# Mutating a minibinder against an MFS transporter

The target is an MFS transporter from Alphaproteobacteria.

Target sequence: MPMSEFKSPEQKQSLLGLFNAIYFQIWGILITFMANSVNYTFVLFAETKGHEIALCVPILATALFTMVWGEATLKSQIANIKDASPETRKTNAHKDISGQPYRLLRLMNFGLAFALATSQLSILFS

Starting binder: MSYSELIFSAYGIQIKQIARLLDLYKKGKSPENALKALPIIIEDFFDLVDLFFDFLDDYFDDFDDDGRRRRRRRR

A model of the two together, with the target as the first chain:
Amino acid sequence: MPMSEFKSPEQKQSLLGLFNAIYFQIWGILITFMANSVNYTFVLFAETKGHEIALCVPILATALFTMVWGEATLKSQIANIKDASPETRKTNAHKDISGQPYRLLRLMNFGLAFALATSQLSILFS
Amino acid sequence: MSYSELIFSAYGIQIKQIARLLDLYKKGKSPENALKALPIIIEDFFDLVDLFFDFLDDYFDDFDDDGRRRRRRRR
Repeated sequence: MPMSEFKSPEQKQSLLGLFNAIYFQIWGILITFMANSVNYTFVLFAETKGHEIALCVPILATALFTMVWGEATLKSQIANIKDASPETRKTNAHKDISGQPYRLLRLMNFGLAFALATSQLSILFS
Repeated sequence: MSYSELIFSAYGIQIKQIARLLDLYKKGKSPENALKALPIIIEDFFDLVDLFFDFLDDYFDDFDDDGRRRRRRRR
């Protein structure tokens, strides 16, 4: 075995799994960002009288998506960290992601979703 | 930049946008003020996309496992 230090198929799959878990959370944040931007614009500037219940739907749907998708992708990251191959555990990427405060990230995901939905509903029914 | 710093920066961009939208709202519910919201949303969306692409580029370099470098340095 003196030849090469090429990454094994198991190491490549482990690295890809970790990358995908991060990539999916990033997409979730992009989707949530645009949905909240649109929802806030409607709540602040549109004529909402007589349409409050209809506007509740996208506000609550956005919050639910944020909570469910964010929690699922954070759990996927934790699982990929735990199941990483020995070679993957030596990478700088695994060292970085393993040290992140996942308890705080989960709390912030739920907290932000709740805070933004509450803010929008408060304005809508004010 | 660490992963949590990326996520908190993204949250910061959204909170800052909301503050600017609320400032426009304080000036009144006019079509003119509503139209001013559009460039704010578009600019912030592209800022967020740029933030994510810069992070992924650095993170992808780290996957190449360039030996003794901690990031993009080649020494």

All structures and binding outcomes here are computed predictions, not experimental measurements.

## Round 1: I to L at position 18, F to W at 45, L to H at 48, F to M at 52

This variant is predicted to bind much more weakly than its parent, the starting design, and is dropped. Binder position 18 loses target L116, position 45 loses target F33, and position 52 loses target I29. Binder H48 keeps its neighbours, but a polar ring may suit target L30 and F33 poorly.

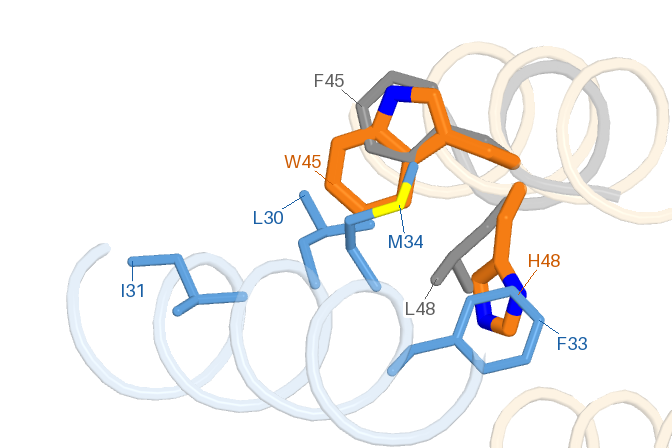
F to W at position 45 and L to H at 48 (old gray, new orange), with target L30, F33 and M34 (blue). Dashes in these pictures mark polar contacts in a single prediction; the text follows the consensus of the predictions, so the two can differ.

## Round 2: Y to I at position 3, Q to D at 14, L to A at 21 and 24

Predicted binding is far weaker, so the parent stays. Without a hydroxyl, binder position 3 gives up its hydrogen bonds to target Q25 and Q77. Binder D14 trades target F33 and L116 for L112, where a charge is probably unwelcome.

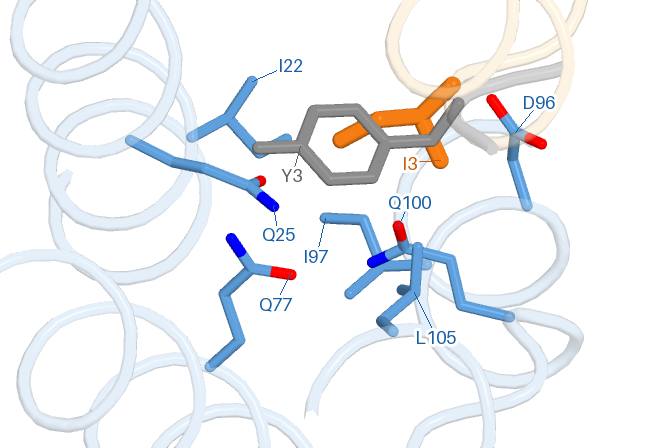
Y to I at position 3, with target Q25, Q77 and Q100.

## Round 3: F to I at position 8, I to W at 18, L to V at 24, N to V at 33

The design is predicted to bind more weakly and is set aside. Binder W18 reaches further, adding target L44, Q120, I123 and a hydrogen bond to S119, while binder I8 loses target L104. Any benefit from the large ring appears to be outweighed.

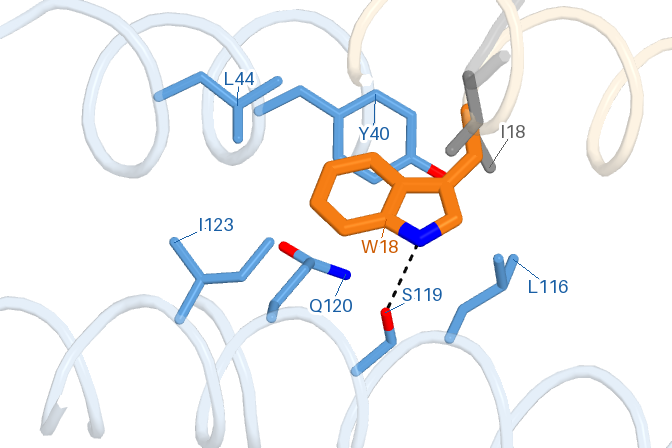
I to W at position 18, with target Y40, L116 and S119.

## Round 4: Y to Q at position 3, S to L at 4, A to T at 37, R to H at 69

Predicted binding is essentially unchanged, and the parent is kept. Binder Q3 preserves the hydrogen bonds to target Q25 and Q77 and adds Y102. Binder L4 now bonds to target Q100 only through its backbone, while binder T37 settles against target T41 and F45. Gains and losses may cancel.

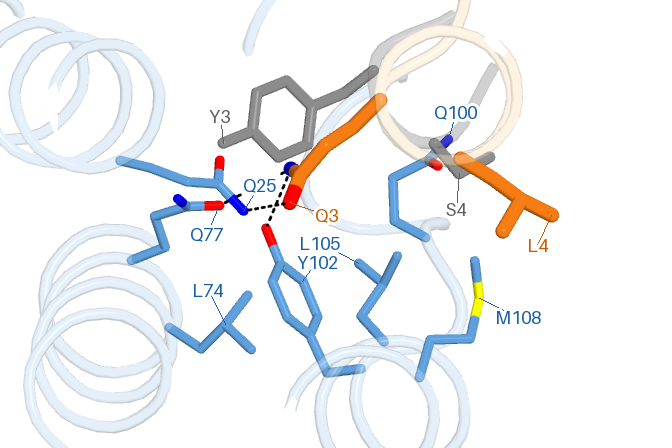
Y to Q at position 3 and S to L at 4, with target Q25, Q77 and Q100.

## Round 5: Y to Q at position 11, F to L at 45, Y to Q at 59, D to L at 62

This combination is predicted to bind more tightly and becomes the parent. Binder L62 meets target D96, where aspartate made no lasting contact, so it may relieve repulsion between negative charges. The other mutations shed contacts: position 11 with target M108, 45 with target L30, and 59 with target I22 and A93. No single mutation can be credited.

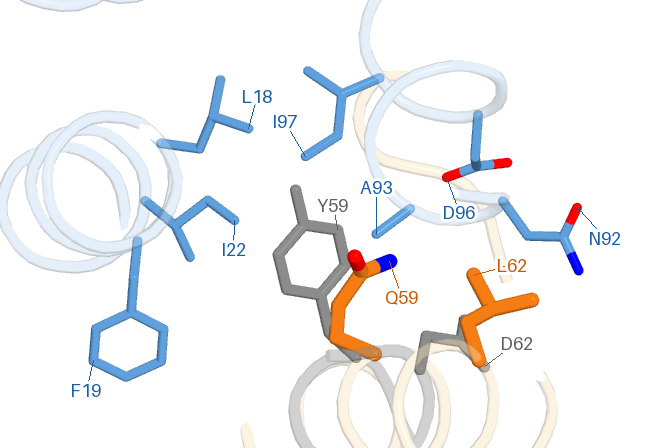
Y to Q at position 59 and D to L at 62, with target A93 and D96.

## Round 6: Q to R at position 14, F to L at 52, F to Y at 60, R to P at 70

Much weaker binding is predicted, leaving the round 5 parent in place. Binder L52 retains target I26 but no longer spans I29 and L30. Binder R14 brings a charge against target F33 and L116, probably a poor match for nonpolar residues.

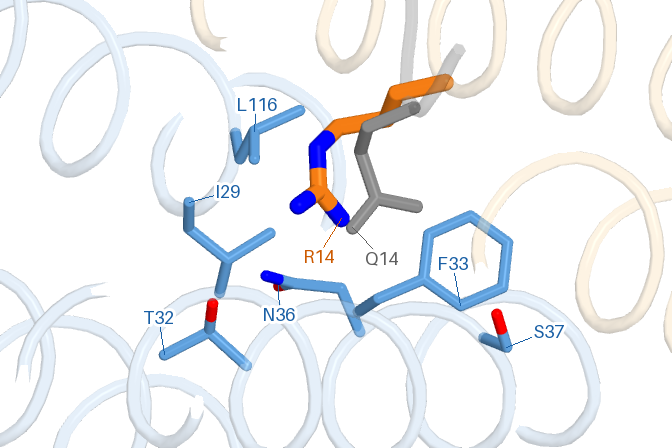
Q to R at position 14, with target F33, N36 and L116.

## Round 7: S to E at position 4, Q to P at 11, L to M at 24, Y to A at 25

The variant is predicted to bind more weakly and is discarded. The parent's S4 hydrogen-bonds to target Q100 and nestles against P101 and L105, whereas glutamate only grazes Q100. Binder P11 still meets target L112, but proline may distort the first helix.

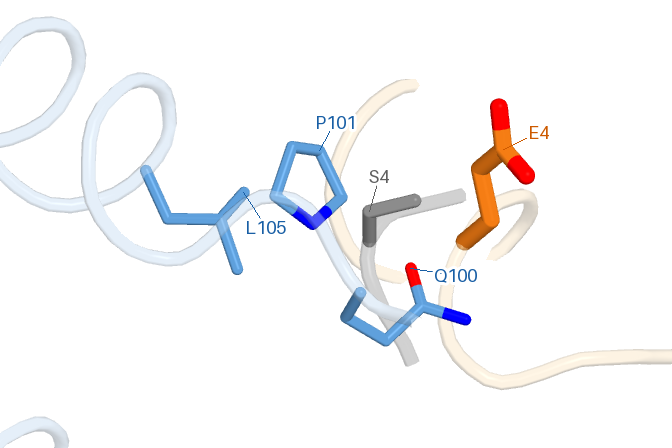
S to E at position 4, with target Q100, P101 and L105.

## Round 8: S to M at position 2, Q to Y at 11, Q to E at 17, F to I at 55

Modelled binding weakens, and the parent stands. Restoring binder Y11 adds target I29 and M108, and binder E17 keeps the hydrogen bond to target S37. However, target Q100 loses its bonds from binder position 2 and the backbone of position 4, which may matter more.

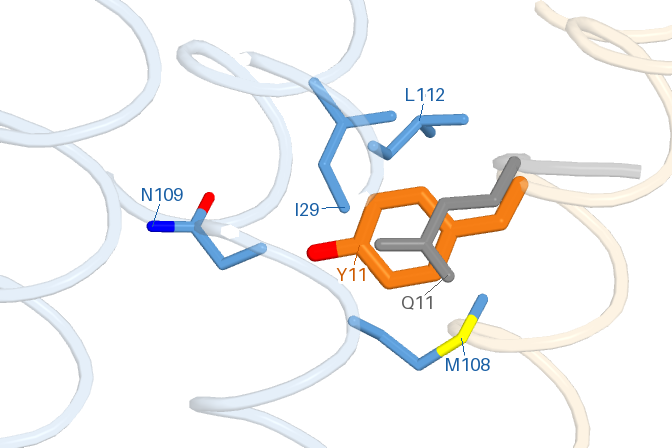
Q to Y at position 11, with target I29, M108 and L112.

## Round 9: Q to N at position 14, L to A at 24, L to Y at 45, D to L at 66

This design is predicted to bind far more weakly and goes no further. Leucine cannot replace the hydrogen bonds from binder D66 to target N92, and the shorter binder N14 loses target N36. Binder Y45 keeps the same partners, so its contacts do not explain the drop.

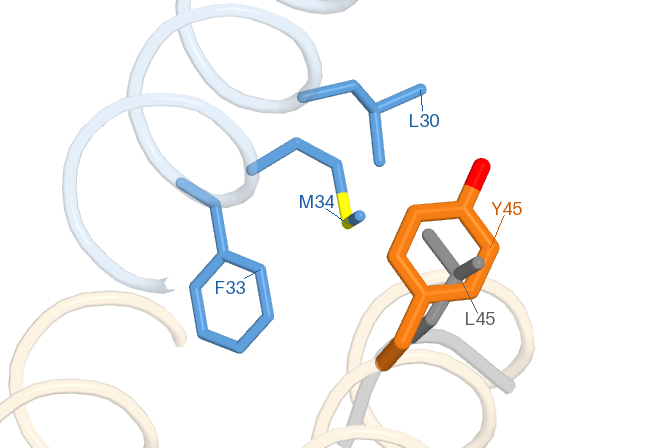
L to Y at position 45, with target L30, F33 and M34.

## Round 10: I to N at position 7, Y to I at 25, A to W at 37, L to I at 56

Predicted affinity falls sharply, so the parent remains. New hydrogen bonds join binder N7 to target Q25 and binder W37 to target T41. They apparently cannot offset the losses: binder I25 leaves target F45, binder I56 leaves target I26, and binder S2 and S4 lose side-chain bonds to target Q100.

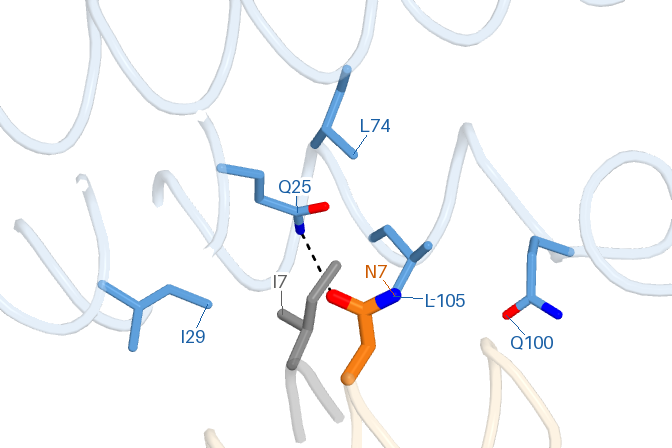
I to N at position 7, with target Q25 and L105.

## Round 11: I to F at position 7, Q to F at 17, K to W at 29, D to Y at 44

The variant is predicted to bind much more weakly and is dropped. It cannot be placed reliably on the target, so its contacts are unknown. The bulky aromatics may crowd the interface, and phenylalanine cannot reproduce the hydrogen bond from binder Q17 to target S37.

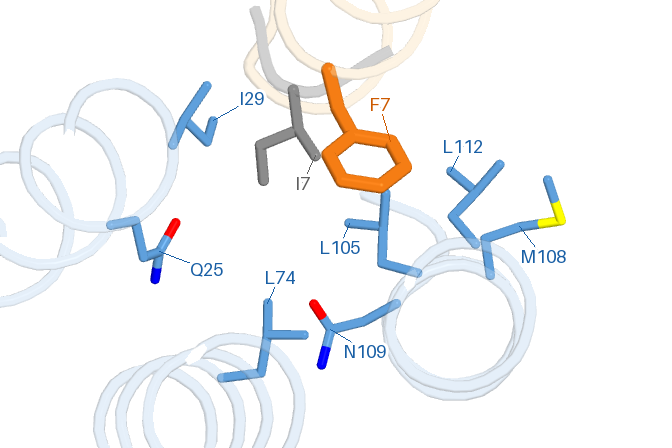
I to F at position 7, with target Q25, I29 and L105.

## Round 12: S to K at position 2, Y to T at 3, L to I at 48, F to V at 63

Weaker binding is predicted, and the parent is retained. Binder K2 and T3 engage target D96, giving up hydrogen bonds to target Q100 and Q25. Binder I48 loses target I29 and L30, while binder V63 exchanges target M3 and L15 for F19. These branched side chains may cover the nonpolar surface less well.

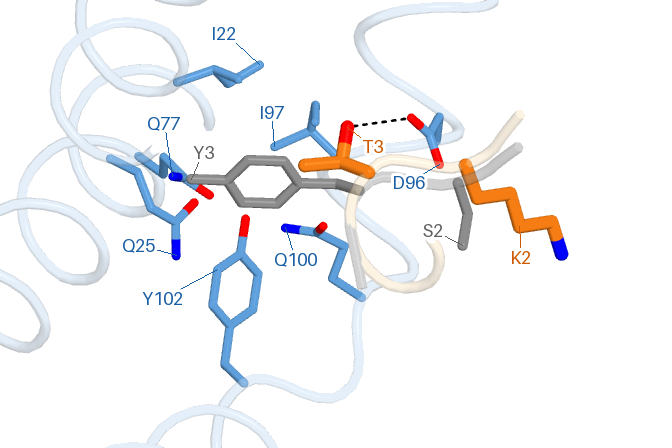
Y to T at position 3 and S to K at 2, with target Q25, D96 and Q100.

## Round 13: I to T at position 18, Y to I at 25, A to S at 34, L to M at 56

With these mutations the binder is predicted to bind far more weakly, and none is kept. Binder T18 loses target L116, binder I25 loses target F45, and binder M56 only brushes target I26. Thinner hydrophobic contact along both helices is a plausible cause.

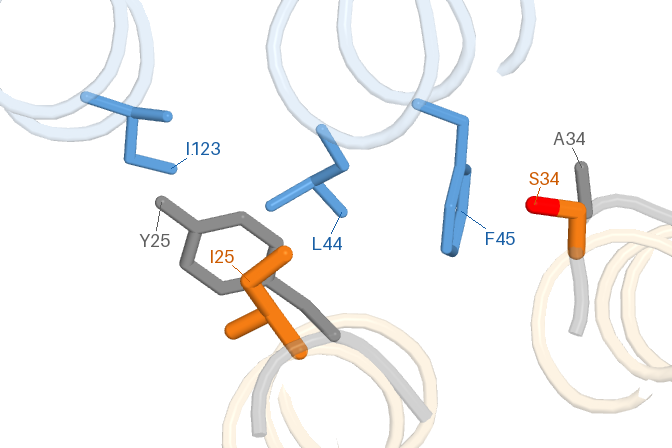
Y to I at position 25 and A to S at 34, with target L44 and F45.

## Round 14: Y to L at position 3, Y to R at 25, P to E at 39, D to F at 64

The design is predicted to bind more tightly and takes over as parent. Binder R25 stays against target L44 and F45 and adds a hydrogen bond to the L44 backbone. Binder L3 gains target I97 but loses I22, Q77 and the hydrogen bond to Q25. Binder E39 and F64 make no persistent contact, though removing proline may steady the second helix. The individual contributions remain unresolved.

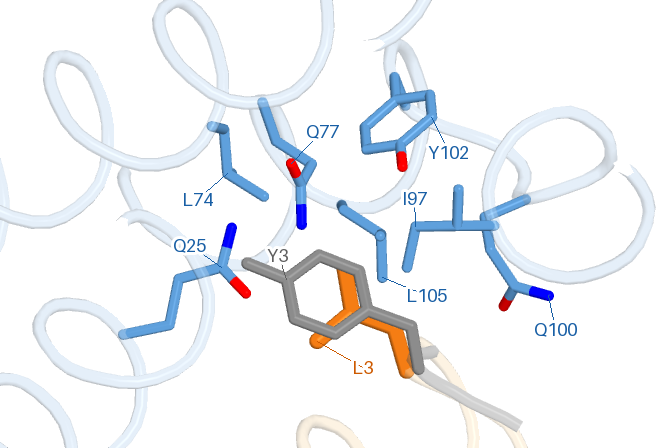
Y to L at position 3, with target Q25, I97 and Y102.

## Round 15: S to H at position 2, F to P at 8, R to H at 25, G to K at 28

Predicted binding is much weaker than for the round 14 parent, which stays. Binder P8 loses target L104 and L105 and may disrupt its helix, while binder H2 switches its hydrogen bond from target Q100 to D96. Binder H25 preserves arginine's contacts, including the backbone bond.

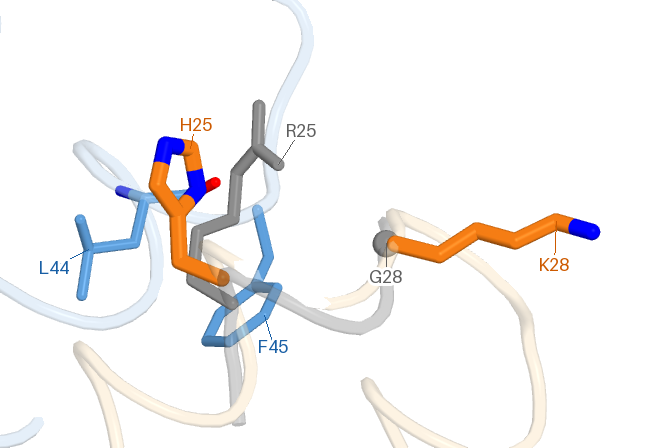
R to H at position 25 and G to K at 28, with target L44 and F45.

## Round 16: Q to E at position 17, L to E at 21, L to N at 56, F to Y at 63

This variant is predicted to bind about as tightly as the parent and does not replace it. Binder E21 hydrogen-bonds to target T41, binder N56 trades target I26 for a bond to Y23, and binder Y63 adds target F19. The new bonds may only repay the cost of stripping water from polar groups.

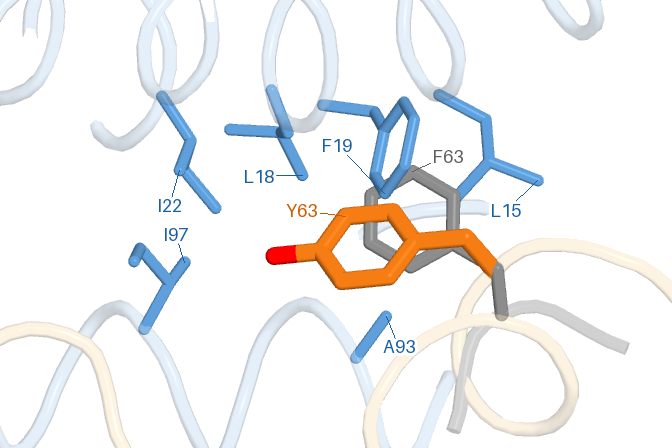
F to Y at position 63, with target L15, L18, F19 and A93.

## Round 17: L to F at position 6, I to K at 18, R to K at 25, F to M at 60

The mutant is predicted to bind more weakly, so the parent holds. Binder K25 lacks arginine's bond to the target L44 backbone, and binder K18 loses target L116. These losses may outweigh the new contact between binder F6 and target I26.

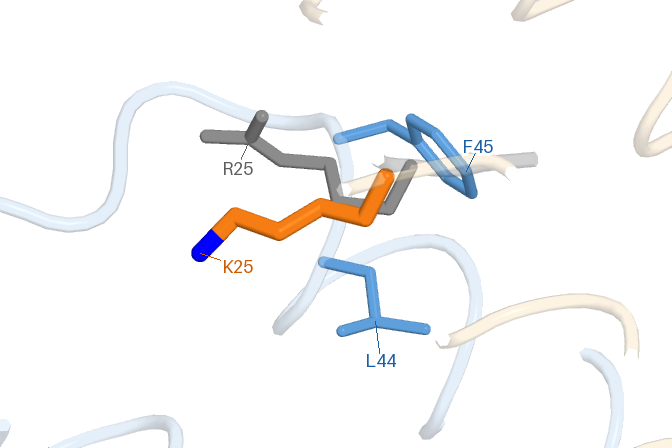
R to K at position 25, with target L44 and F45.

## What the predictions favor

The best design comes from round 14 and also carries the round 5 mutations. It is predicted to bind more tightly than the starting binder.

Final binder: MSLSELIFSAQGIQIKQIARLLDLRKKGKSPENALKALEIIIEDLFDLVDLFFDFLDDQFDLFFDDGRRRRRRRR

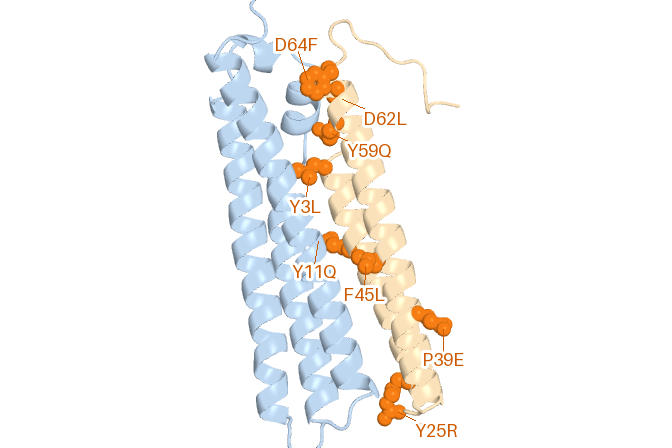
The final complex, with the target pale blue, the binder pale orange and side chains that differ from the start as orange spheres.

Because the mutations come in groups, preferences at single positions are inferences. The predictions favor a broad hydrophobic face. On the first helix, binder I7 and F8 together cover target L104, L105 and M108, and binder I18 bridges target Y40 and L116. On the second, binder L45, L48 and F52 cover target I26, I29, L30, F33 and M34. Leucine at binder position 62 seems to suit target D96, and an aromatic at 63 suits target L15 and L18.

The favored polar anchors are small serines at binder positions 2 and 4 for target Q100, glutamines at 14 and 17 for target S37, and arginine at 25 for the target L44 backbone. Position 17 appears to tolerate glutamate, and position 3 accepts leucine, tyrosine or glutamine.

The predictions disfavor designs that put proline in the first helix, give up the phenylalanines at 8 or 52, replace binder I7, Q14 or I18, or place tryptophan or tyrosine at 45. Extra bulk or new hydrogen bonds alone do not ensure tighter predicted binding, especially when existing hydrophobic contacts are lost.